How does a protein hold on to a small helical surface where greasy side chains lie right beside carboxylates? Covering the hydrocarbon pushes water away, but any charge covered along with it needs a new partner. That was the problem posed by an acyl carrier protein homolog from Mycoplasmoides, and the binder facing it was an antibody Fv.

The target sequence: MQTHEILLKIKEIAKSKNFNLNLDEKTINQPLRELKIDSLDMFSIVVSLENEFGISFDDEKLMNLKNLADLVLEVKNLLAKKGV

The starting antibody: VH: QVQLVQSGGEVKKPGASVKVSCKASGYSSSRLLISWVRQAPGQGLEWMGWILPIFGYTNYEQKFQGRVTMTTDTSTGTAYMELRSLTSDDTAVYYCARGFQDVIIGRPTQAMDVWGQGTTVTVSS VL: DIQLTQSPDSLAVSLGERATINCKSSQSLYNSRYGRNALAWYQQKPGQPPKLLIYWNDERFSGVPDRFSGSGSGTDFTLTISSLQAEDVAVYYCQQYGVNSTTFGGGTKVDIK

The predicted pose of the binder on its target:
Amino acid sequence: MQTHEILLKIKEIAKSKNFNLNLDEKTINQPLRELKIDSLDMFSIVVSLENEFGISFDDEKLMNLKNLADLVLEVKNLLAKKGV
Amino acid sequence: QVQLVQSGGEVKKPGASVKVSCKASGYSSSRLLISWVRQAPGQGLEWMGWILPIFGYTNYEQKFQGRVTMTTDTSTGTAYMELRSLTSDDTAVYYCARGFQDVIIGRPTQAMDVWGQGTTVTVSS
Amino acid sequence: DIQLTQSPDSLAVSLGERATINCKSSQSLYNSRYGRNALAWYQQKPGQPPKLLIYWNDERFSGVPDRFSGSGSGTDFTLTISSLQAEDVAVYYCQQYGVNSTTFGGGTKVDIK
């Protein structure tokens, strides 16, 4: 699955929770804390991604994510493993 | 089933600090929304703050801002609450509690379905 | 800050009769994202931690008897015990979670008359 497709899915999930994420280069590289998303809603976006893609994030990797670009990369990595 | 087991009661002098532990069994603590709530003798419930470790998020009640620190140790599944500069007004039972995992909205809420047994902290001269 | 005011402070009700506890919020607790009011109710007996009864104002938590119900909306909420049992003697608390922080009401002590 392409990076762009994953970003669009994140945007769709966020919009369903009343957040309109801008997917430009600056925003995807911003620290997660600066995205102005409620911390509980950020967690729910992550859980929605797990359900949507049928993947399970490693909690330690989630704790070390810096930005949305890192999240997208981890989704890609997990999808590649799932496709074995 | 999730269980929350807290550290034992403590007696402290004014000006000291206390650090209460809360160990979650059967779950990764990084995904638990852990709230800390205290109750002074004969008084109501007072929310102190919560921690959601997975993104390093904390939220402290304004009254405790600057005096409280909430942390986790994910390797042991343990949450901690440290309260500094104690006074006699801090004498209370301190509870940790898990945010209810709400299937209707698909995330934890600040409603609290699992509670620790409580830790009595007594602050006396 | 959202403040909760419970009334009455104490209540004595005959066994088998209806008990009504009120909770008023300083701000609306309606969450438009979920179409629900972000209010919970707890029961606490001496020497025990609180026990969740009701969440989202009117959703009964698992294992809670159907004599417990929540109602109201916006700023005015009610916990009703339709037929008070001896085991319902406790202090009851409301809790708001309409924002990221949370607040408890002052509590209502329920006794048998």

Every structure here was modelled, and every effect on binding came from a calculation, not an experiment. I'll mark the antibody's residues HC or LC, for heavy or light chain, numbered sequentially along each; unmarked residues belong to the target.

At the start, HC CDR-H2 covered a hydrophobic patch around Phe43. HC Arg31 paired with Glu50 and Asp59, while HC Arg107 and LC Arg33 both paired with Asp41. A script made each candidate from the best design so far, the incumbent, and the two were then compared.

We began with HC L52F, and predicted binding was improved. The leucine in CDR-H2 had touched only Phe43, whereas the phenylalanine reached Leu40 as well, probably filling the hydrophobic space more completely. Its neighbours also gained contacts with Asp59 and Met63. This candidate became the incumbent.

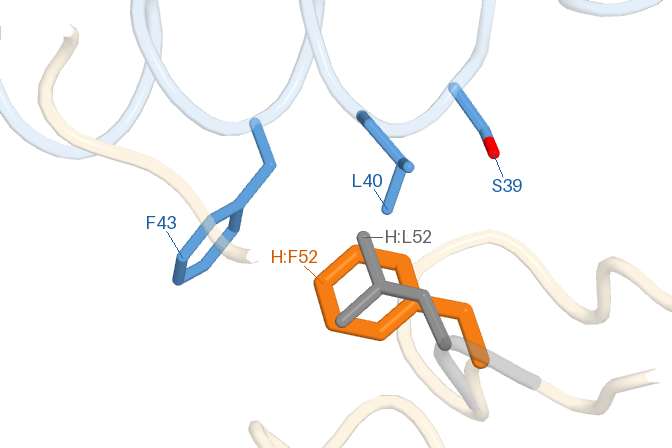
HC L52F beside Ser39, Leu40 and Phe43, with the old side chain gray, the new one orange and the target's residues blue. Here and below, any dashes link polar atoms that lie close in one sampled model; the discussion ignores those that don't recur across predictions.

With HC I54R + HC Y57L + LC R33T, the antibody was far less likely to bind, by the model. HC Ile54 had rested against Phe43, Asp59 and Leu62, HC Tyr57 against the target's Arg33 and Ser39, and LC Arg33 had bridged to Asp41. No reliable complex emerged, so the blame could not be divided.

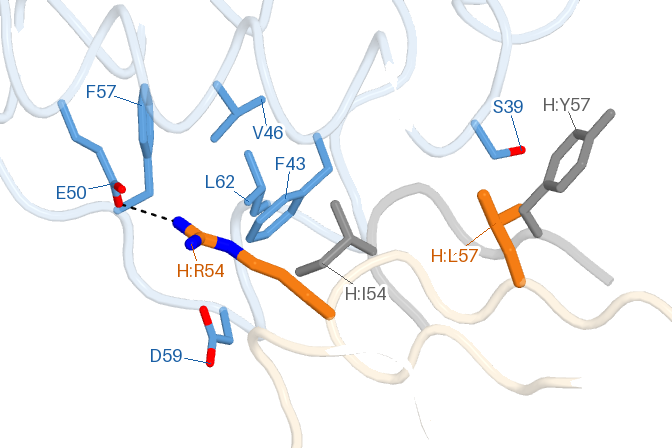
HC I54R + HC Y57L among target residues including Ser39, Phe43, Asp59 and Leu62.

Next came LC R33W, which reduced predicted binding. The tryptophan in CDR-L1 lay against Lys17, Asn18 and Phe19, but the arginine's salt bridge to Asp41 and its hydrogen bonds to the backbone were gone. Aromatic surface apparently could not replace those polar interactions.

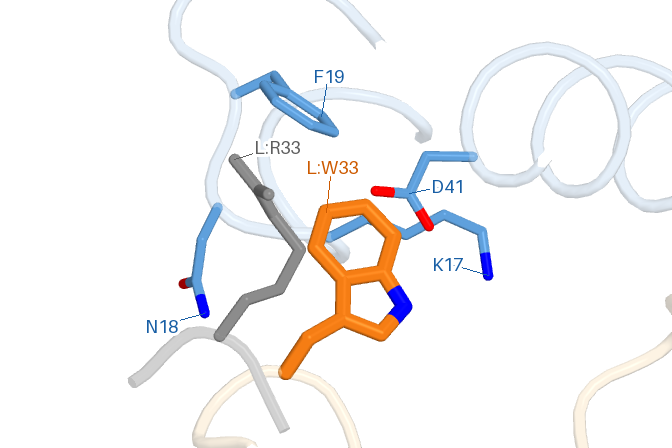
LC R33W with Lys17, Asn18, Phe19 and Asp41.

HC R31H was expected to hurt badly. This CDR-H1 arginine had lain along Phe43 while pairing with Glu50 and Asp59. Histidine is shorter and mostly neutral, so it probably could not serve those acids, although the model offered no trustworthy placement in which to check.

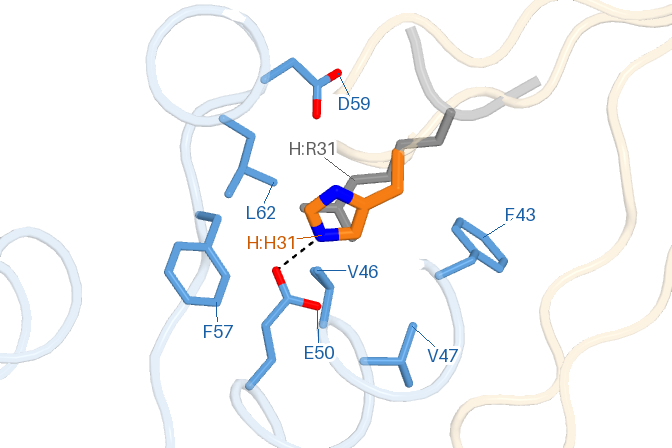
HC R31H near Phe43, Glu50, Phe57 and Asp59.

For HC S30K + HC P108L + LC R33S + LC N100Y, predicted binding was sharply reduced. HC Lys30 lacked the serine's hydrogen bond to Asp59, and LC Ser33 kept only a backbone hydrogen bond to Asn18, giving up Asp41. HC Leu108 still met Phe43 and LC Tyr100 settled against Asp38. The lost polar links were plausible causes, but none was isolated.

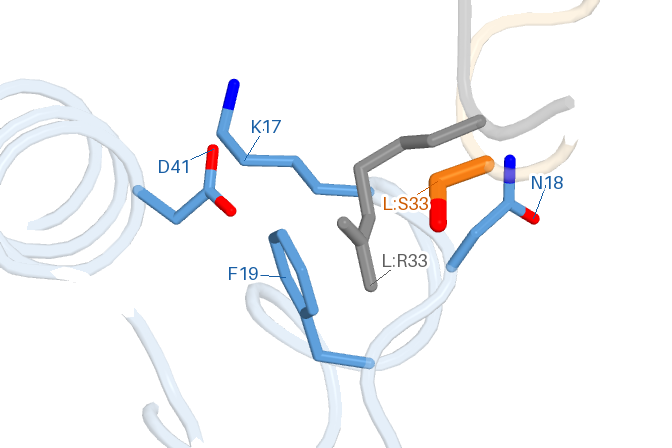
LC R33S with Lys17, Asn18, Phe19 and Asp41.

HC R107N left the antibody much less likely to bind, by the model. The CDR-H3 arginine had stretched along Leu40 and Ser44 and formed a salt bridge with Asp41. Asparagine made no lasting contact with the target, presumably lacking both the reach and the charge.

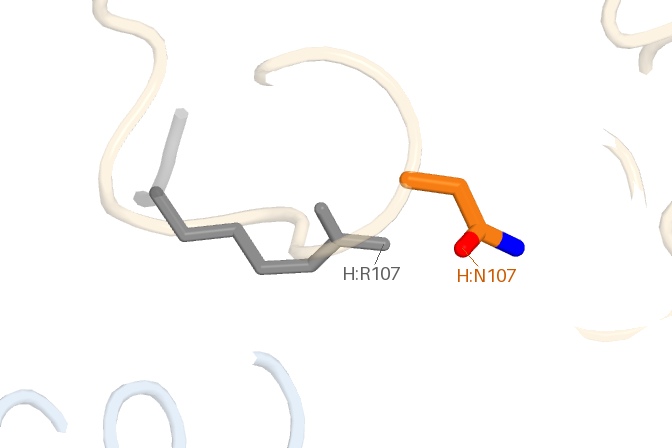
HC R107N, with the old binder laid onto the new pose and no target residue close enough to draw.

The combination HC I54Y + HC Q110V + LC R33I + LC Y34K was expected to hurt severely. It replaced the isoleucine on the Phe43 patch, a glutamine grazing Leu40, and the LC arginine and tyrosine that both engaged Asp41. The model could not settle on a complex, leaving each change's share unknown.

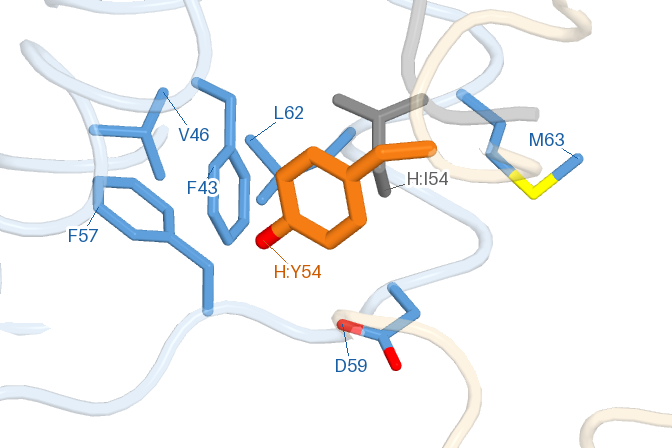
HC I54Y among Phe43, Asp59, Leu62 and Met63.

Predicted binding was greatly reduced by HC F52L + HC P53I + LC N57A + LC V99S. Back as leucine, HC position 52 held Leu40 but let go of Phe43, and HC Ile53 only skimmed Met63, where proline had sat snugly. Neither LC position made steady contact before or after, so a looser CDR-H2 was one reasonable explanation.

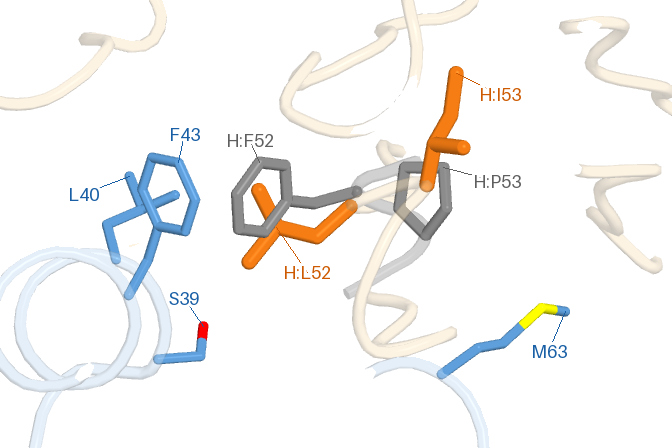
HC F52L + HC P53I with Ser39, Leu40, Phe43 and Met63.

HC S29I + HC P53S + HC V103E made the antibody more likely to bind, by the model. HC Ser53 kept the proline's contact with Met63, and the other two positions stayed off the target. HC Arg31 gained a hydrogen bond to the Phe57 backbone, but otherwise the contacts explained little. All three changes went into the new incumbent.

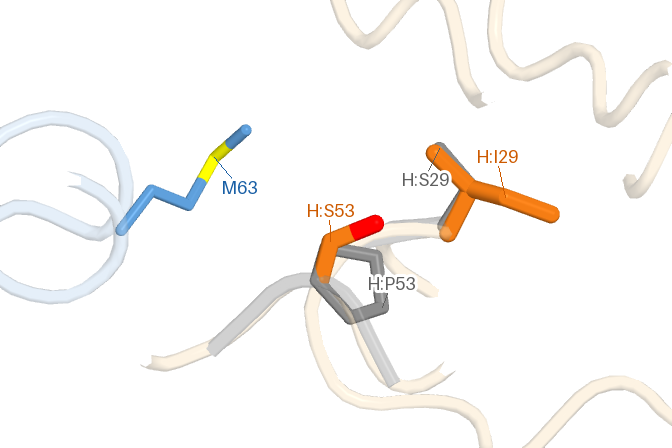
HC P53S + HC S29I, with Met63 drawn from the target.

LC R33E was expected to hurt. Glutamate touched Lys17 and Phe19, but it put a negative charge near Asp41, where arginine had made a salt bridge. As with tryptophan, losing that pairing seemed to matter, and here repulsion may have contributed.

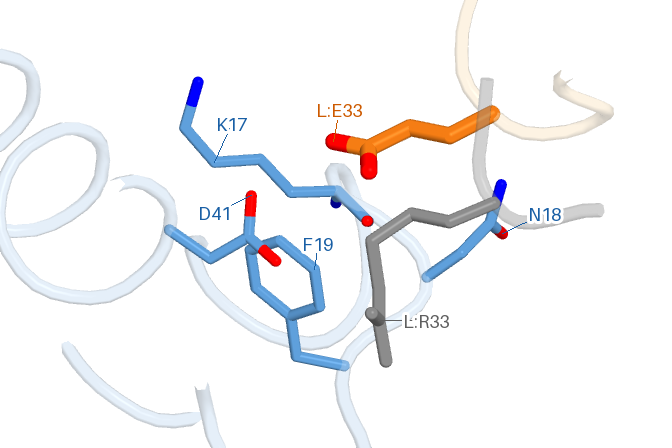
LC R33E with Lys17, Asn18, Phe19 and Asp41.

With HC F55D, predicted binding was steeply reduced. The CDR-H2 phenylalanine had nestled among Leu32, Met42, Phe43 and Leu65, with a backbone hydrogen bond to Leu62. Aspartate merely brushed Ser39. A carboxylate is costly to strip of water, and these hydrophobic neighbours presumably offered nothing in return.

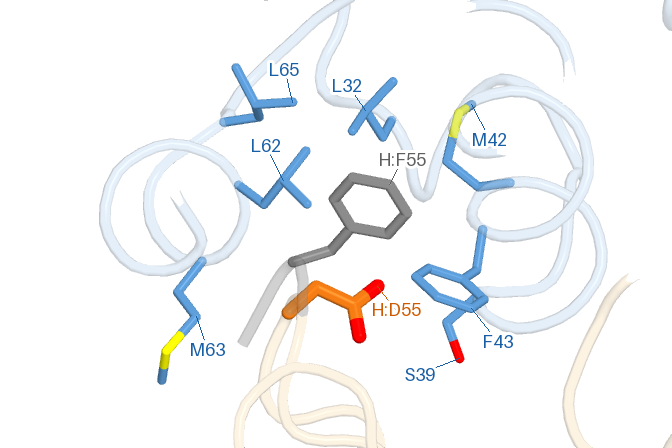
HC F55D amid target residues including Leu32, Ser39, Met42, Phe43 and Leu65.

HC G106E was expected to help. Glycine, having no side chain, had only grazed Ser44 from CDR-H3. Glutamate formed a salt bridge with Lys17, hydrogen-bonded to Ser48 and leaned on Val47. This acid probably paid its way because it found polar partners, and the candidate took over as incumbent.

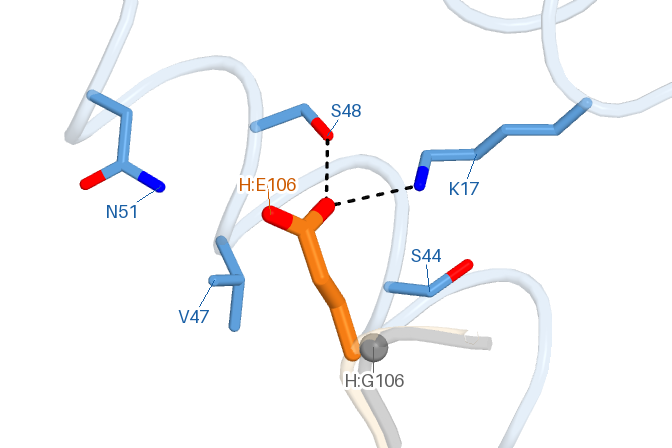
HC G106E with Lys17, Ser44, Val47, Ser48 and Asn51.

HC R31D + HC R107V + LC N100K made binding far less likely, by the model. The arginines serving Glu50, Asp59 and Asp41 disappeared together, one becoming an acid itself, while the LC asparagine had hardly reached Asp38. No dependable complex was found. Replacing either arginine alone had already been costly, so their loss was the likeliest cause.

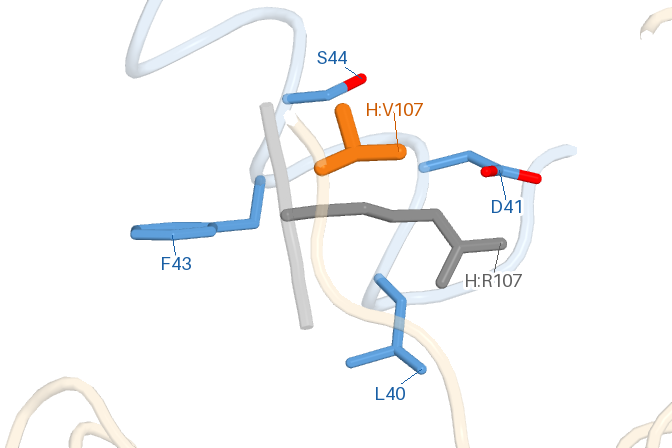
HC R107V, laid onto the earlier design's pose, with Leu40, Asp41, Phe43 and Ser44.

We then saw HC R107I, for which predicted binding was much reduced. Isoleucine did contact Leu40, Phe43 and Ser44, but the salt bridge to Asp41 vanished, as did LC Tyr34's hydrogen bond to that acid. Taken with the asparagine result, this suggested that the position needed arginine's charge and reach.

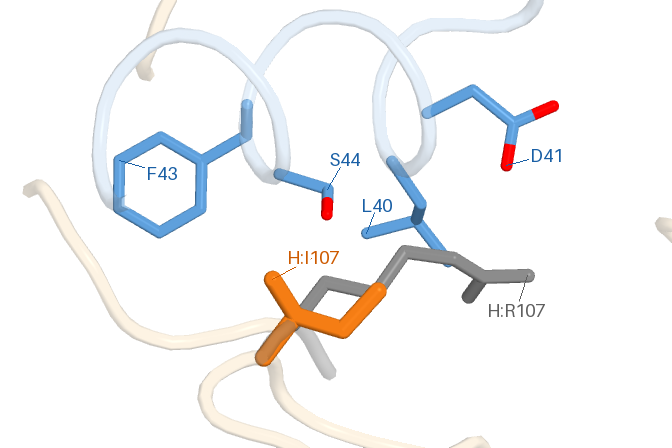
HC R107I with Leu40, Asp41, Phe43 and Ser44.

HC F52Y was expected to hurt a great deal. Tyrosine kept the phenylalanine's contacts with Leu40 and Phe43 and added Ser39, so the contacts did not explain the result. Perhaps the hydroxyl was crowded, or buried without a partner, in a space that a plain ring filled better than leucine.

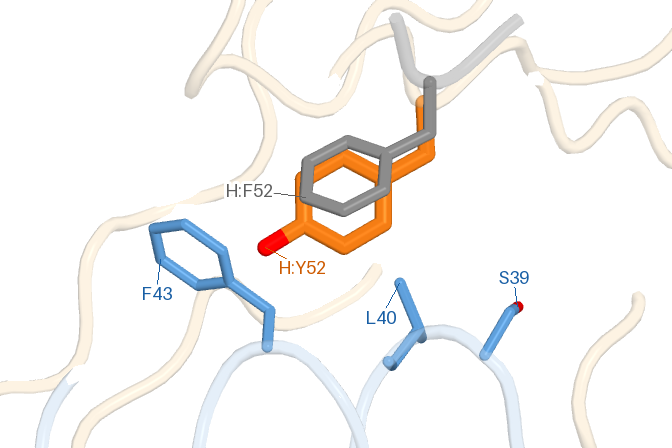
HC F52Y beside Ser39, Leu40 and Phe43.

Given HC P108E + LC R33Q + LC Y34R, the antibody was much less likely to bind, by the model. An acid replaced the proline lying on Phe43, and both LC partners of Asp41 were exchanged. Any of these could have done harm, and with no credible complex they could not be separated.

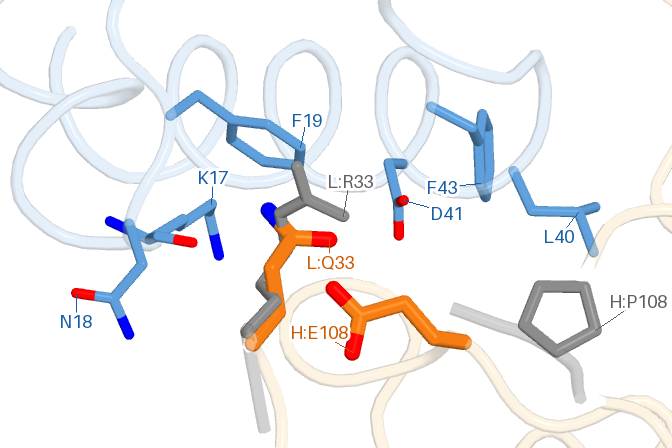
LC R33Q + HC P108E, laid onto the earlier design's pose, near Phe19, Leu40, Asp41 and Phe43.

For HC Y57D + HC Q101F + HC Q110F + LC N100K, predicted binding was improved. HC Asp57 gave up the tyrosine's contact with the target's Arg33 but hydrogen-bonded to Ser39. Where the glutamines had contributed little, HC Phe101 now covered Phe43 and Val47, and HC Phe110 met Leu40. LC Lys100, like the asparagine, hardly touched Asp38. Wider hydrophobic coverage may have helped, though no change could be credited alone. All four passed into the incumbent.

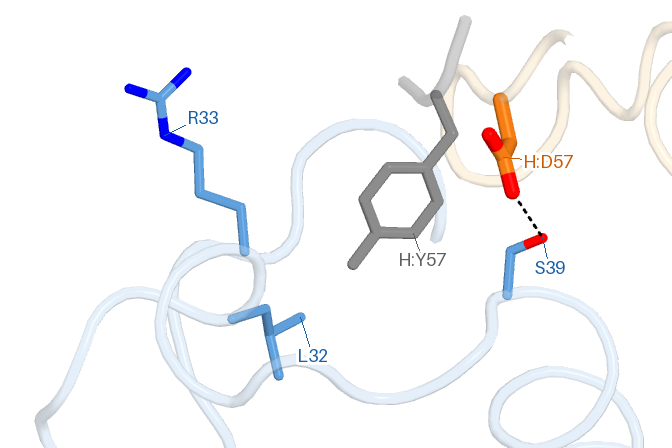
HC Y57D with the target's Leu32, Arg33 and Ser39.

HC S53N + HC F55L + HC F101L + HC R107Q was expected to hurt considerably. HC position 53 stayed marginal at Met63. HC Leu55 gained Leu32 and Leu65 but lost Phe43, and HC Leu101 lost Val47. HC Gln107 hydrogen-bonded to Ser44 but lacked the arginine's salt bridges to Asp38 and Asp41. That echoed the earlier replacements there, although the smaller hydrophobic side chains might have shared the blame.

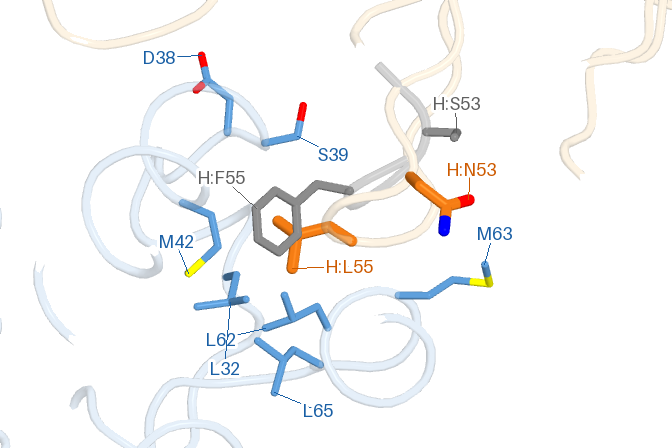
HC F55L + HC S53N among target residues including Leu32, Ser39, Met42, Met63 and Leu65.

The best design overall therefore carried HC S29I + HC L52F + HC P53S + HC Y57D + HC Q101F + HC V103E + HC G106E + HC Q110F + LC N100K. Its interface was confidently modelled, and its predicted binding was greatly improved over the start.

Its sequence: VH: QVQLVQSGGEVKKPGASVKVSCKASGYSISRLLISWVRQAPGQGLEWMGWIFSIFGDTNYEQKFQGRVTMTTDTSTGTAYMELRSLTSDDTAVYYCARGFFDEIIERPTFAMDVWGQGTTVTVSS VL: DIQLTQSPDSLAVSLGERATINCKSSQSLYNSRYGRNALAWYQQKPGQPPKLLIYWNDERFSGVPDRFSGSGSGTDFTLTISSLQAEDVAVYYCQQYGVKSTTFGGGTKVDIK

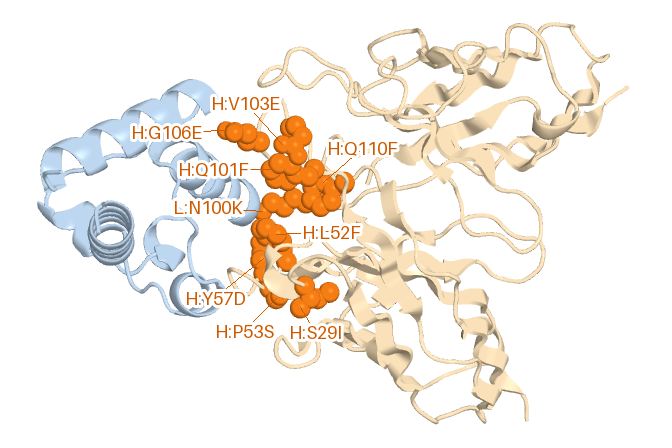
The whole final complex, with the target pale blue, the binder pale orange and side chains that differ from the start as orange spheres.

So what did this target want? The predictions favored a hydrophobic centre with matched charges around it. Over Leu40, Met42 and Phe43, they favored phenylalanine at HC positions 52 and 55. Further rings at HC positions 101 and 110 and an aspartate at HC position 57 also fitted, though they were only favored as part of a group.

Around that centre, the predictions favored arginine at HC position 31 for Glu50 and Asp59, at HC position 107 for Asp38 and Asp41, and, with a smaller penalty for losing it, at LC position 33 for Asp41. Glutamate at HC position 106 suited Lys17 and Ser48. They argued against trading those arginines for neutral or acidic residues, putting a carboxylate into the hydrophobic patch, or adding even a hydroxyl to the ring at HC position 52.